Designing a minibinder for the SlyX homolog from Pleionea

Target, protein SlyX homolog: MNIEQRVTDLECQLSFQDDTIETLNQTVIAQRKQIDELSHQISKLSTQLTTLQNEQNDDKTADERPPHY

Starting binder: DKAKIIREIKKDQKKSITRFKNRTKTKINEAKRYLNEISSLVKGSDSGSSKSDASSLLKKTVSAIKEMREDTVRFIVRMKKLFKKFLRKLKS

Here is the predicted structure of the unmutated complex.
């Protein structure tokens, strides 16, 4: 075809790629945000679980201790 | 010929993005279910057995998050290949 039509076709193809790249970028950003939030929640629960396990072990040891004064 | 190949590459790009979104959504929902169960076990102040179950489920959830991050890297690598294929075919 003529050069003007070929340039128009190339511009359409590149516009499709720009749209696809933008969709990719938004998808990755959205997924990363959700994964990072889950990681944060997991960190908080991991700390809580460690604290509870340490408290349970202390209770187990304390059962042998007399409650005096 | 060339137009058909470009159309196939466009379809592959869109399909890869859709599959990644659906795959990640499924794994996020699974991780949320694990989180809810862990939270329940921790809040219940249950026995050592329940805390052992919560610890096991936490490891599972951390592993699932690691896999999601690795899958994102694989997805980006595949998308780069599809974009290079598109540009190469457009140029030829």
């Amino acid at each position: 075809m003529n050069i003007e039509q070929r340039v128009t076709d190339l511009e359409c193809q590149l516009s499709f790629q720009d749209d696809t790249i933008e969709t990719l970028n938004q998808t990755v950003i959205a997924q990363r945000k959700q994964i990072d939030e889950l990681s944060h929640q997991i960190s908080k629960l991991s700390t809580q679980l460690t604290t509870l396990q340490n408290e349970q072990n202390d209770d187990k040891t304390a059962d042998e201790r007399p409650p005096h004064y | 010929d060339k137009a058909k190949i470009i159309r196939e590459i466009k379809k592959d790009q869109k399909k890869s993005i859709t599959r990644f979104k659906n795959r990640t959504k499924t794994k996020i929902n699974e991780a949320k279910r694990y989180l809810n169960e862990i939270s329940s076990l921790v809040k219940g102040s249950d026995s050592g057995s329940s805390k052992s179950d919560a610890s096991s489920l936490l490891k599972k959830t951390v592993s699932a998050i690691k896999e999601m991050r690795e899958d994102t890297v694989r997805f980006i690598v595949r998308m780069k290949k599809l974009f290079k294929k598109f540009l190469r075919k457009l140029k030829s």

Every structure and outcome here is computed, so the rankings reflect predicted binding rather than measured affinity.

1. What happens with I6L, I17V and F20I in the binder's first helix? Prediction: the variant ranks worse, and the starting design remains the current lead. Originally, F20 rests against target T27 and Q31, while I6 and I17 only graze the target. Losing the broad aromatic ring may matter, but the variant has no reliable modelled placement to confirm this.

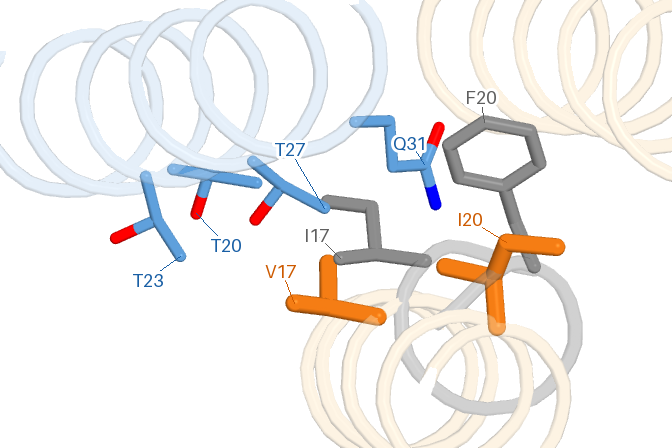
I17V and F20I near target T20, T23, T27 and Q31, with old side chains gray, new ones orange and target residues blue. These views use one predicted model apiece and draw its polar contacts as dashes; the text follows the consensus of the predictions, so the two can differ.

2. How does K51L, in the second helix, affect the design? Prediction: it ranks far better and becomes the current lead. The lysine lies against target L49, L52 and Q56; leucine keeps both leucine neighbours and meets Q53 in place of Q56. A fully nonpolar side chain probably suits this greasy patch better than one with a charged tip.

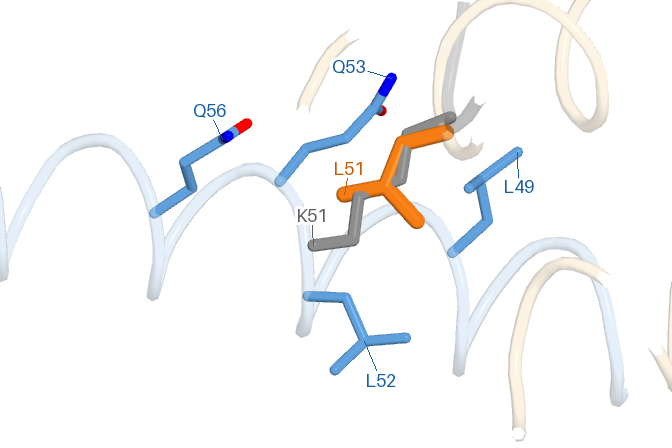
K51L beside target L49, L52, Q53 and Q56.

3. What does Q13K do in the first helix? Prediction: affinity is much lower, so the change is dropped. Binder Q13 hydrogen-bonds to target Q17 and leans on T20, whereas the lysine variant cannot be placed with confidence. Glutamine both donates and accepts hydrogen bonds, and a longer, charged donor may be a poor substitute.

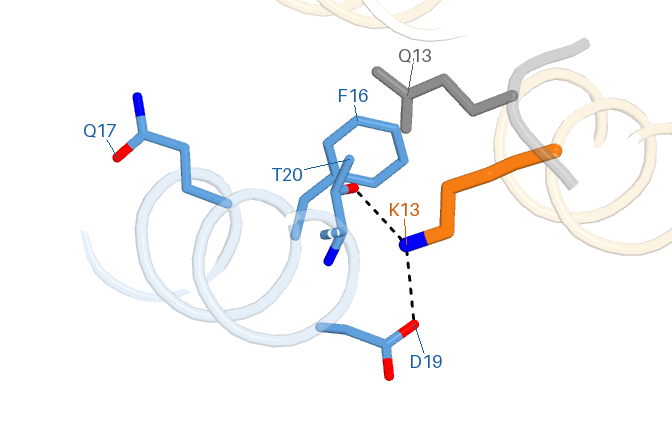
Q13K with target F16, Q17, D19 and T20.

4. How do A31E in the first helix and F75E and K91R in the second fare together? Prediction: they rank far worse than the current lead. Binder F75 covers target L24 and V28, but glutamate finds no lasting partner, plausibly because charge suits those nonpolar residues poorly. E31 and R91 merely brush the target, and binder L35 and V42 lose contact with target L45 and L52.

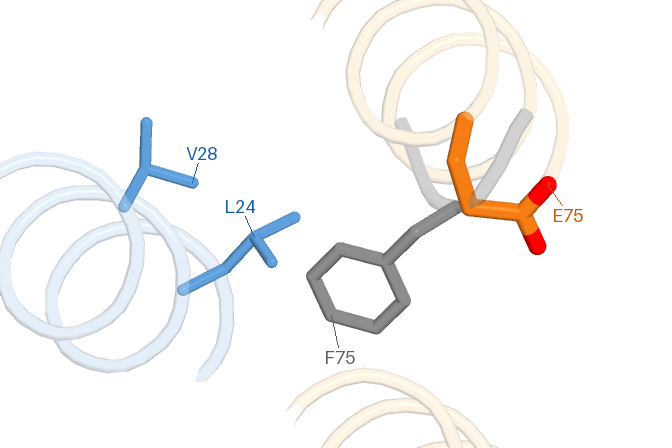
F75E near target L24 and V28.

5. What follows from A54D, L58I and L87R, all in the second helix? Prediction: binding is greatly impaired in the model. Binder I58 keeps the leucine's contacts with target I42 and S46 and adds L49. However, D54 presses a charge against that same nonpolar L49, a possible cost. Position 87 shifts from grazing target L14 to grazing Q17, and binder Q13 loses its hydrogen bond.

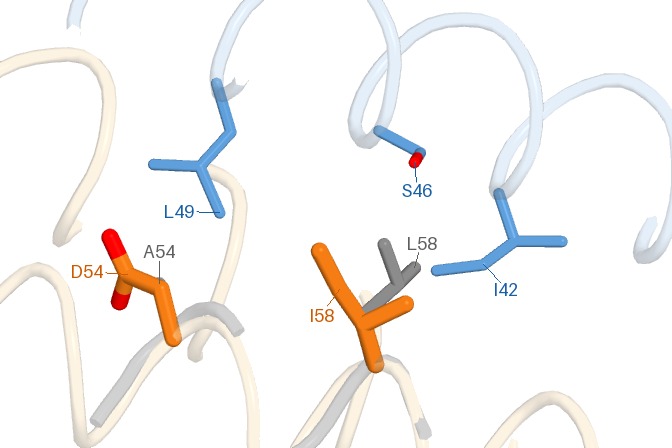
L58I and A54D beside target I42, S46 and L49.

6. Where do S55A and T61V leave the design? Prediction: it ranks worse, and the current lead stays. Both second-helix changes remove a hydroxyl without altering partners: position 55 still skims target L49 and Q53, and position 61 still meets I42. Contacts elsewhere are both gained and lost, offering no clear explanation.

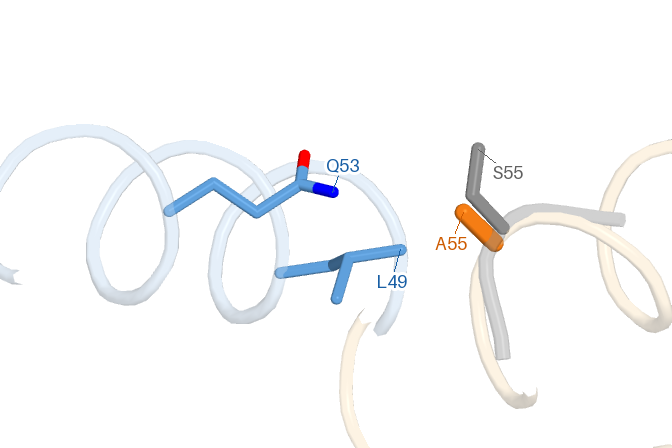
S55A near target L49 and Q53.

7. What is the effect of A31S in the first helix with A54S and L58Q in the second? Prediction: affinity is about the same, and the changes are not kept. The serines settle against target L38 and L49, while binder Q58 retains target I42, adds L49 and hydrogen-bonds to S46. These gains may be offset as binder L51 loses target L49 and L52.

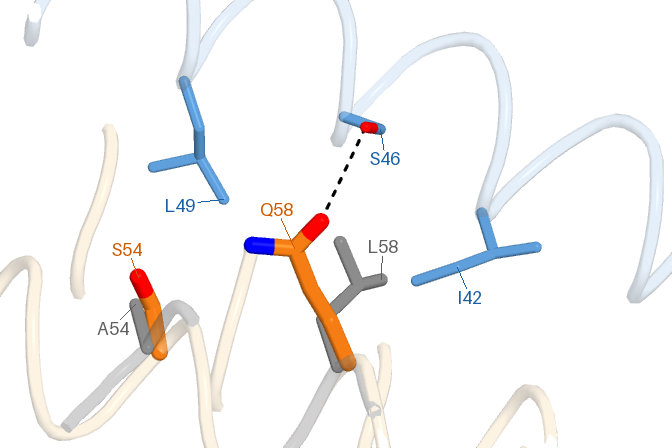
L58Q and A54S with target I42, S46 and L49.

8. How does the binder respond to I28L in the first helix plus F83Y and F86L in the second? Prediction: it ranks far below the current lead. Each new side chain reaches less of the target: L28 keeps Q34 but loses L38, Y83 keeps Q17 and I21 but loses T20 and L24, and L86 keeps Q17 but loses Q13. Shape seems to matter even among similar residues, though no single change can be blamed.

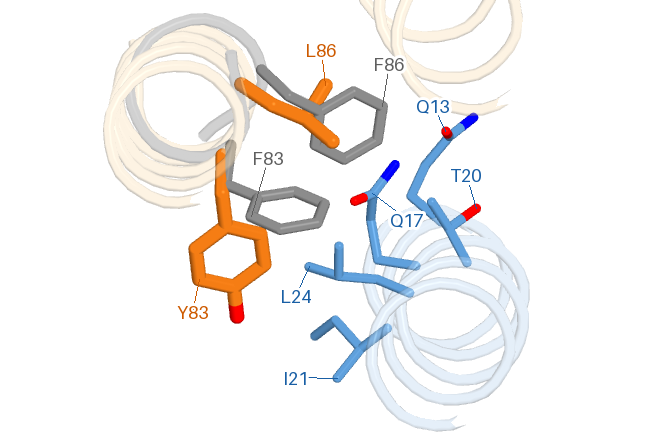
F83Y and F86L with target Q13, Q17, T20, I21 and L24.

9. What comes of combining Q13A, L51K and T61V? Prediction: affinity is much lower, and the complex has no dependable modelled arrangement. Alanine cannot make binder Q13's hydrogen bond to target Q17, and K51 returns a charge to the position facing target L49 and L52. Both fit the earlier single changes; the share of T61V, by target I42, is unknown.

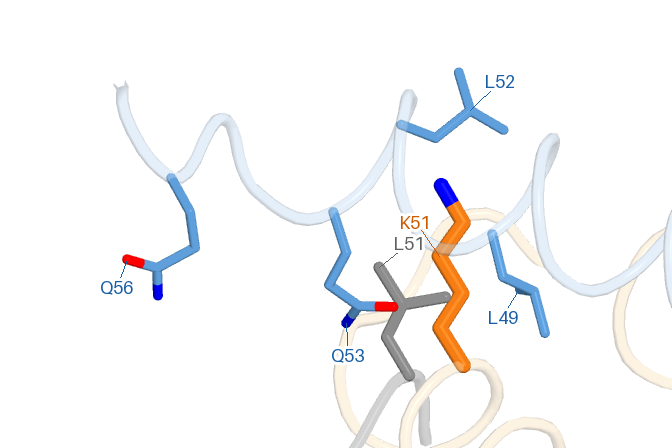
L51K beside target L49, L52, Q53 and Q56.

10. What about M79L and F83N in the second helix? Prediction: the pair ranks far worse and is discarded. In the current lead, M79 touches target L24, and F83 spans Q17, T20, I21 and L24. Small, polar asparagine is unlikely to cover that surface, although the variant's placement is too uncertain to show its contacts.

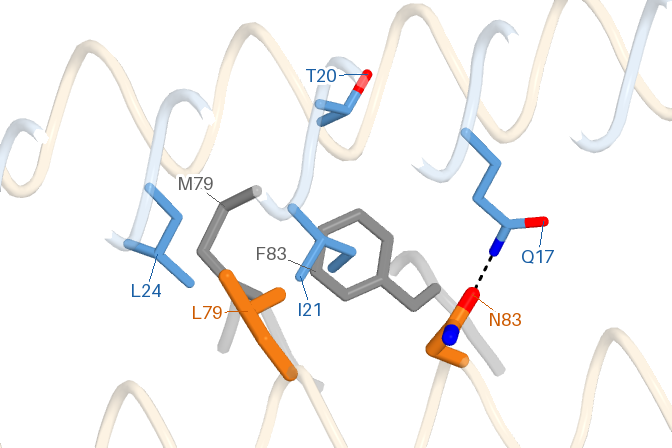
F83N and M79L with target Q17, T20, I21 and L24.

11. What do I17A and L58A do, one in each helix? Prediction: the model favors the current lead, and the variant ranks worse. Position 17 gives up target T23 and only brushes L24, while position 58 goes from firm to faint contact with target I42 and S46. Alanine is probably too short to bridge these gaps.

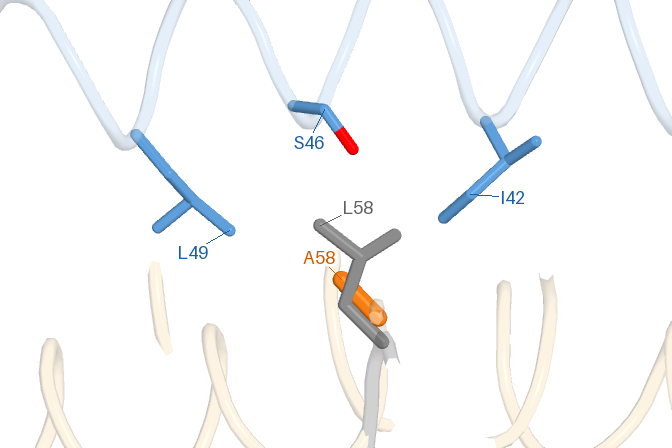
L58A near target I42, S46 and L49.

12. How do I28V in the first helix and G48K and S55A in the second compare? Prediction: the variant ranks better and becomes the current lead. Binder V28 retains target Q34 and L38, and positions 48 and 55 remain marginal contacts. Elsewhere, binder A31 closes on target L38 and the M68 backbone hydrogen-bonds to target Q31, while binder R69 loses its bond to target S39. A subtle resettling may explain the gain, but no change is isolated.

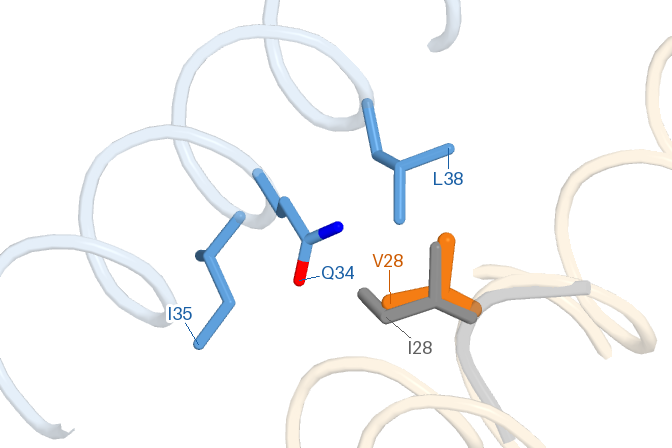
I28V with target Q34, I35 and L38.

13. What results from F20V, A54S and A55G? Prediction: affinity is much lower, with no trustworthy placement, so the current lead stands. Valine removes the first-helix ring that lies over target T27 and Q31, echoing the variant containing F20I. The other changes face target L49, and glycine may also loosen the second helix.

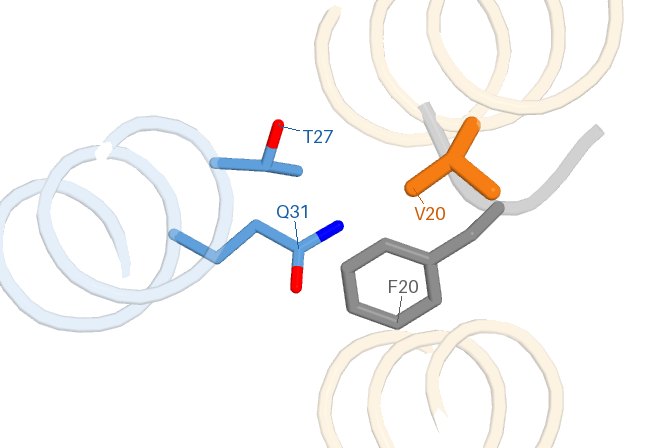
F20V near target T27 and Q31.

14. What happens with V42L in the first helix and T72A in the second? Prediction: the pair ranks better and is carried forward as the current lead. Valine reaches target L52, whereas the longer leucine reaches both L49 and L52. Binder A72 gives up threonine's hydrogen bond to target Q31, and binder I76 now meets target V28. The added nonpolar contact plausibly outweighs the lost bond.

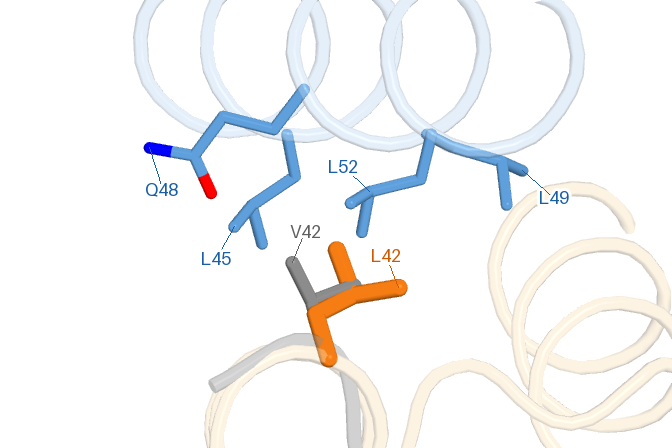
V42L with target L45, Q48, L49 and L52.

15. How does the design take K10A and K43S, both in the first helix? Prediction: its rank is essentially unchanged, and the current lead is retained. Binder K10 hydrogen-bonds to target Q13 and lies along F16, while alanine only grazes Q17. Position 43 has no persistent partner either way. The lysine's contacts may be dispensable, or offset by binder I17 meeting target L24 and T27.

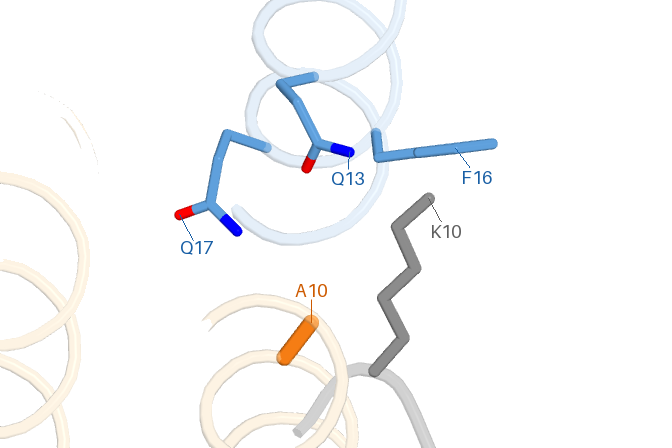
K10A near target Q13, F16 and Q17.

16. What is the outcome of A54I and I76V in the second helix? Prediction: affinity is lower, and neither change is kept. Binder I54 sits more firmly on target L49, but the shorter V76 scarcely reaches target V28. Binder L42 also loses target L52, so extra bulk at 54 may disturb the neighbouring fit.

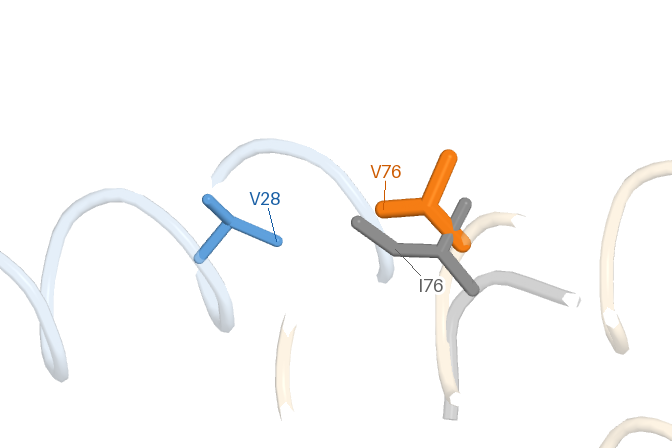
I76V beside target V28.

17. How do K10F and F20Y fare in the first helix? Prediction: they rank below the current lead. Binder F10 trades the hydrogen bond to target Q13 for packing across Q13, F16 and Q17, while Y20 keeps the ring's contacts and hydrogen-bonds to target Q31. These local gains may come at a price, since binder F75 and I76 both lose target V28.

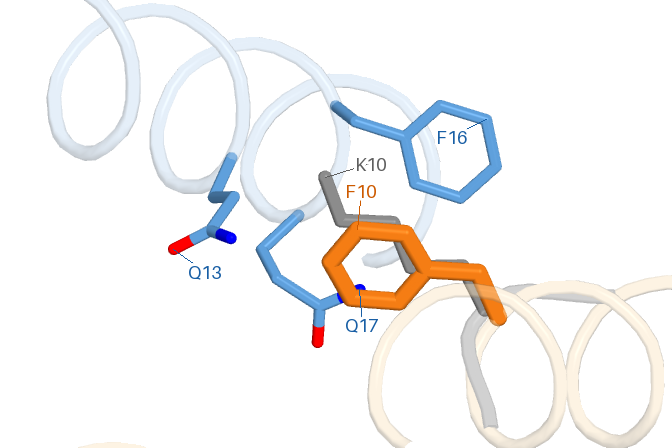
K10F with target Q13, F16 and Q17, the old binder laid onto the new pose.

18. What do V62L and F83E do in the second helix? Prediction: the variant ranks worse and is set aside. Position 62 contacts target I42 with either side chain, but E83 has only a slight hold on target Q17 and I21, where phenylalanine fits closely. A charge beside nonpolar I21 is a likely cost, and binder I65 also loses target L38.

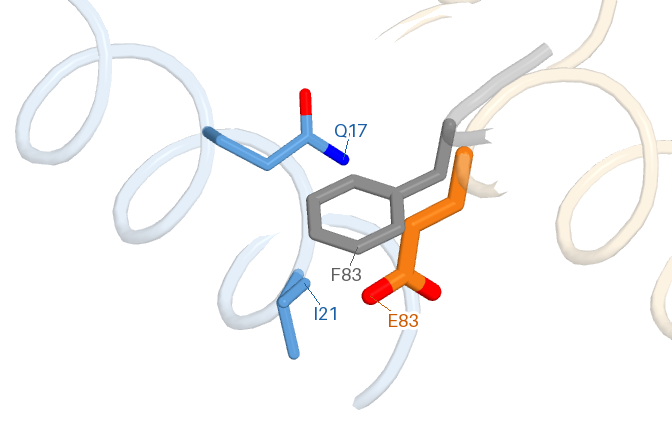
F83E near target Q17 and I21.

The best design is variant 14, which carries I28V, V42L, G48K, K51L, S55A and T72A. It ranks far better than the start, and its predicted interface is confident.

Final binder: DKAKIIREIKKDQKKSITRFKNRTKTKVNEAKRYLNEISSLLKGSDSKSSLSDAASLLKKTVSAIKEMREDAVRFIVRMKKLFKKFLRKLKS

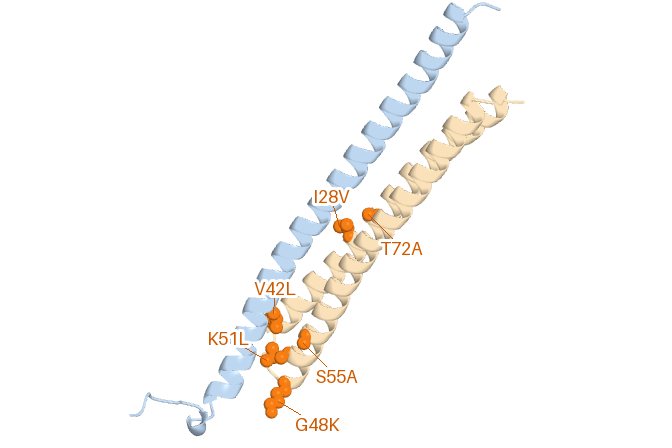
The whole final complex, with the target pale blue, the binder pale orange and side chains that differ from the start as orange spheres.

The predictions favor two helices covering a long, largely nonpolar stripe on this target. The clearest preference is for leucine over lysine at binder position 51, against target L49 and L52, with support from binder L42 in a paired change. In the middle, binder L35, I38, L58, V62 and I65 supply aliphatic contacts to target L38, I42 and L45, although glutamine at 58 is tolerated in one combination.

Farther along, the predictions favor keeping phenylalanine at binder 20 against target T27 and Q31, at 75 against L24 and V28, and at 83 and 86 around Q17. Every variant replacing one of these rings ranks worse, though always alongside other changes. The best-supported polar residue is binder Q13, which hydrogen-bonds to target Q17.

The rankings argue against lysine at binder 13 or 51 and, less directly, against acidic residues at 54, 75 or 83 and trimming side chains that reach the nonpolar stripe. An added hydrogen bond or contact does not by itself ensure higher predicted affinity.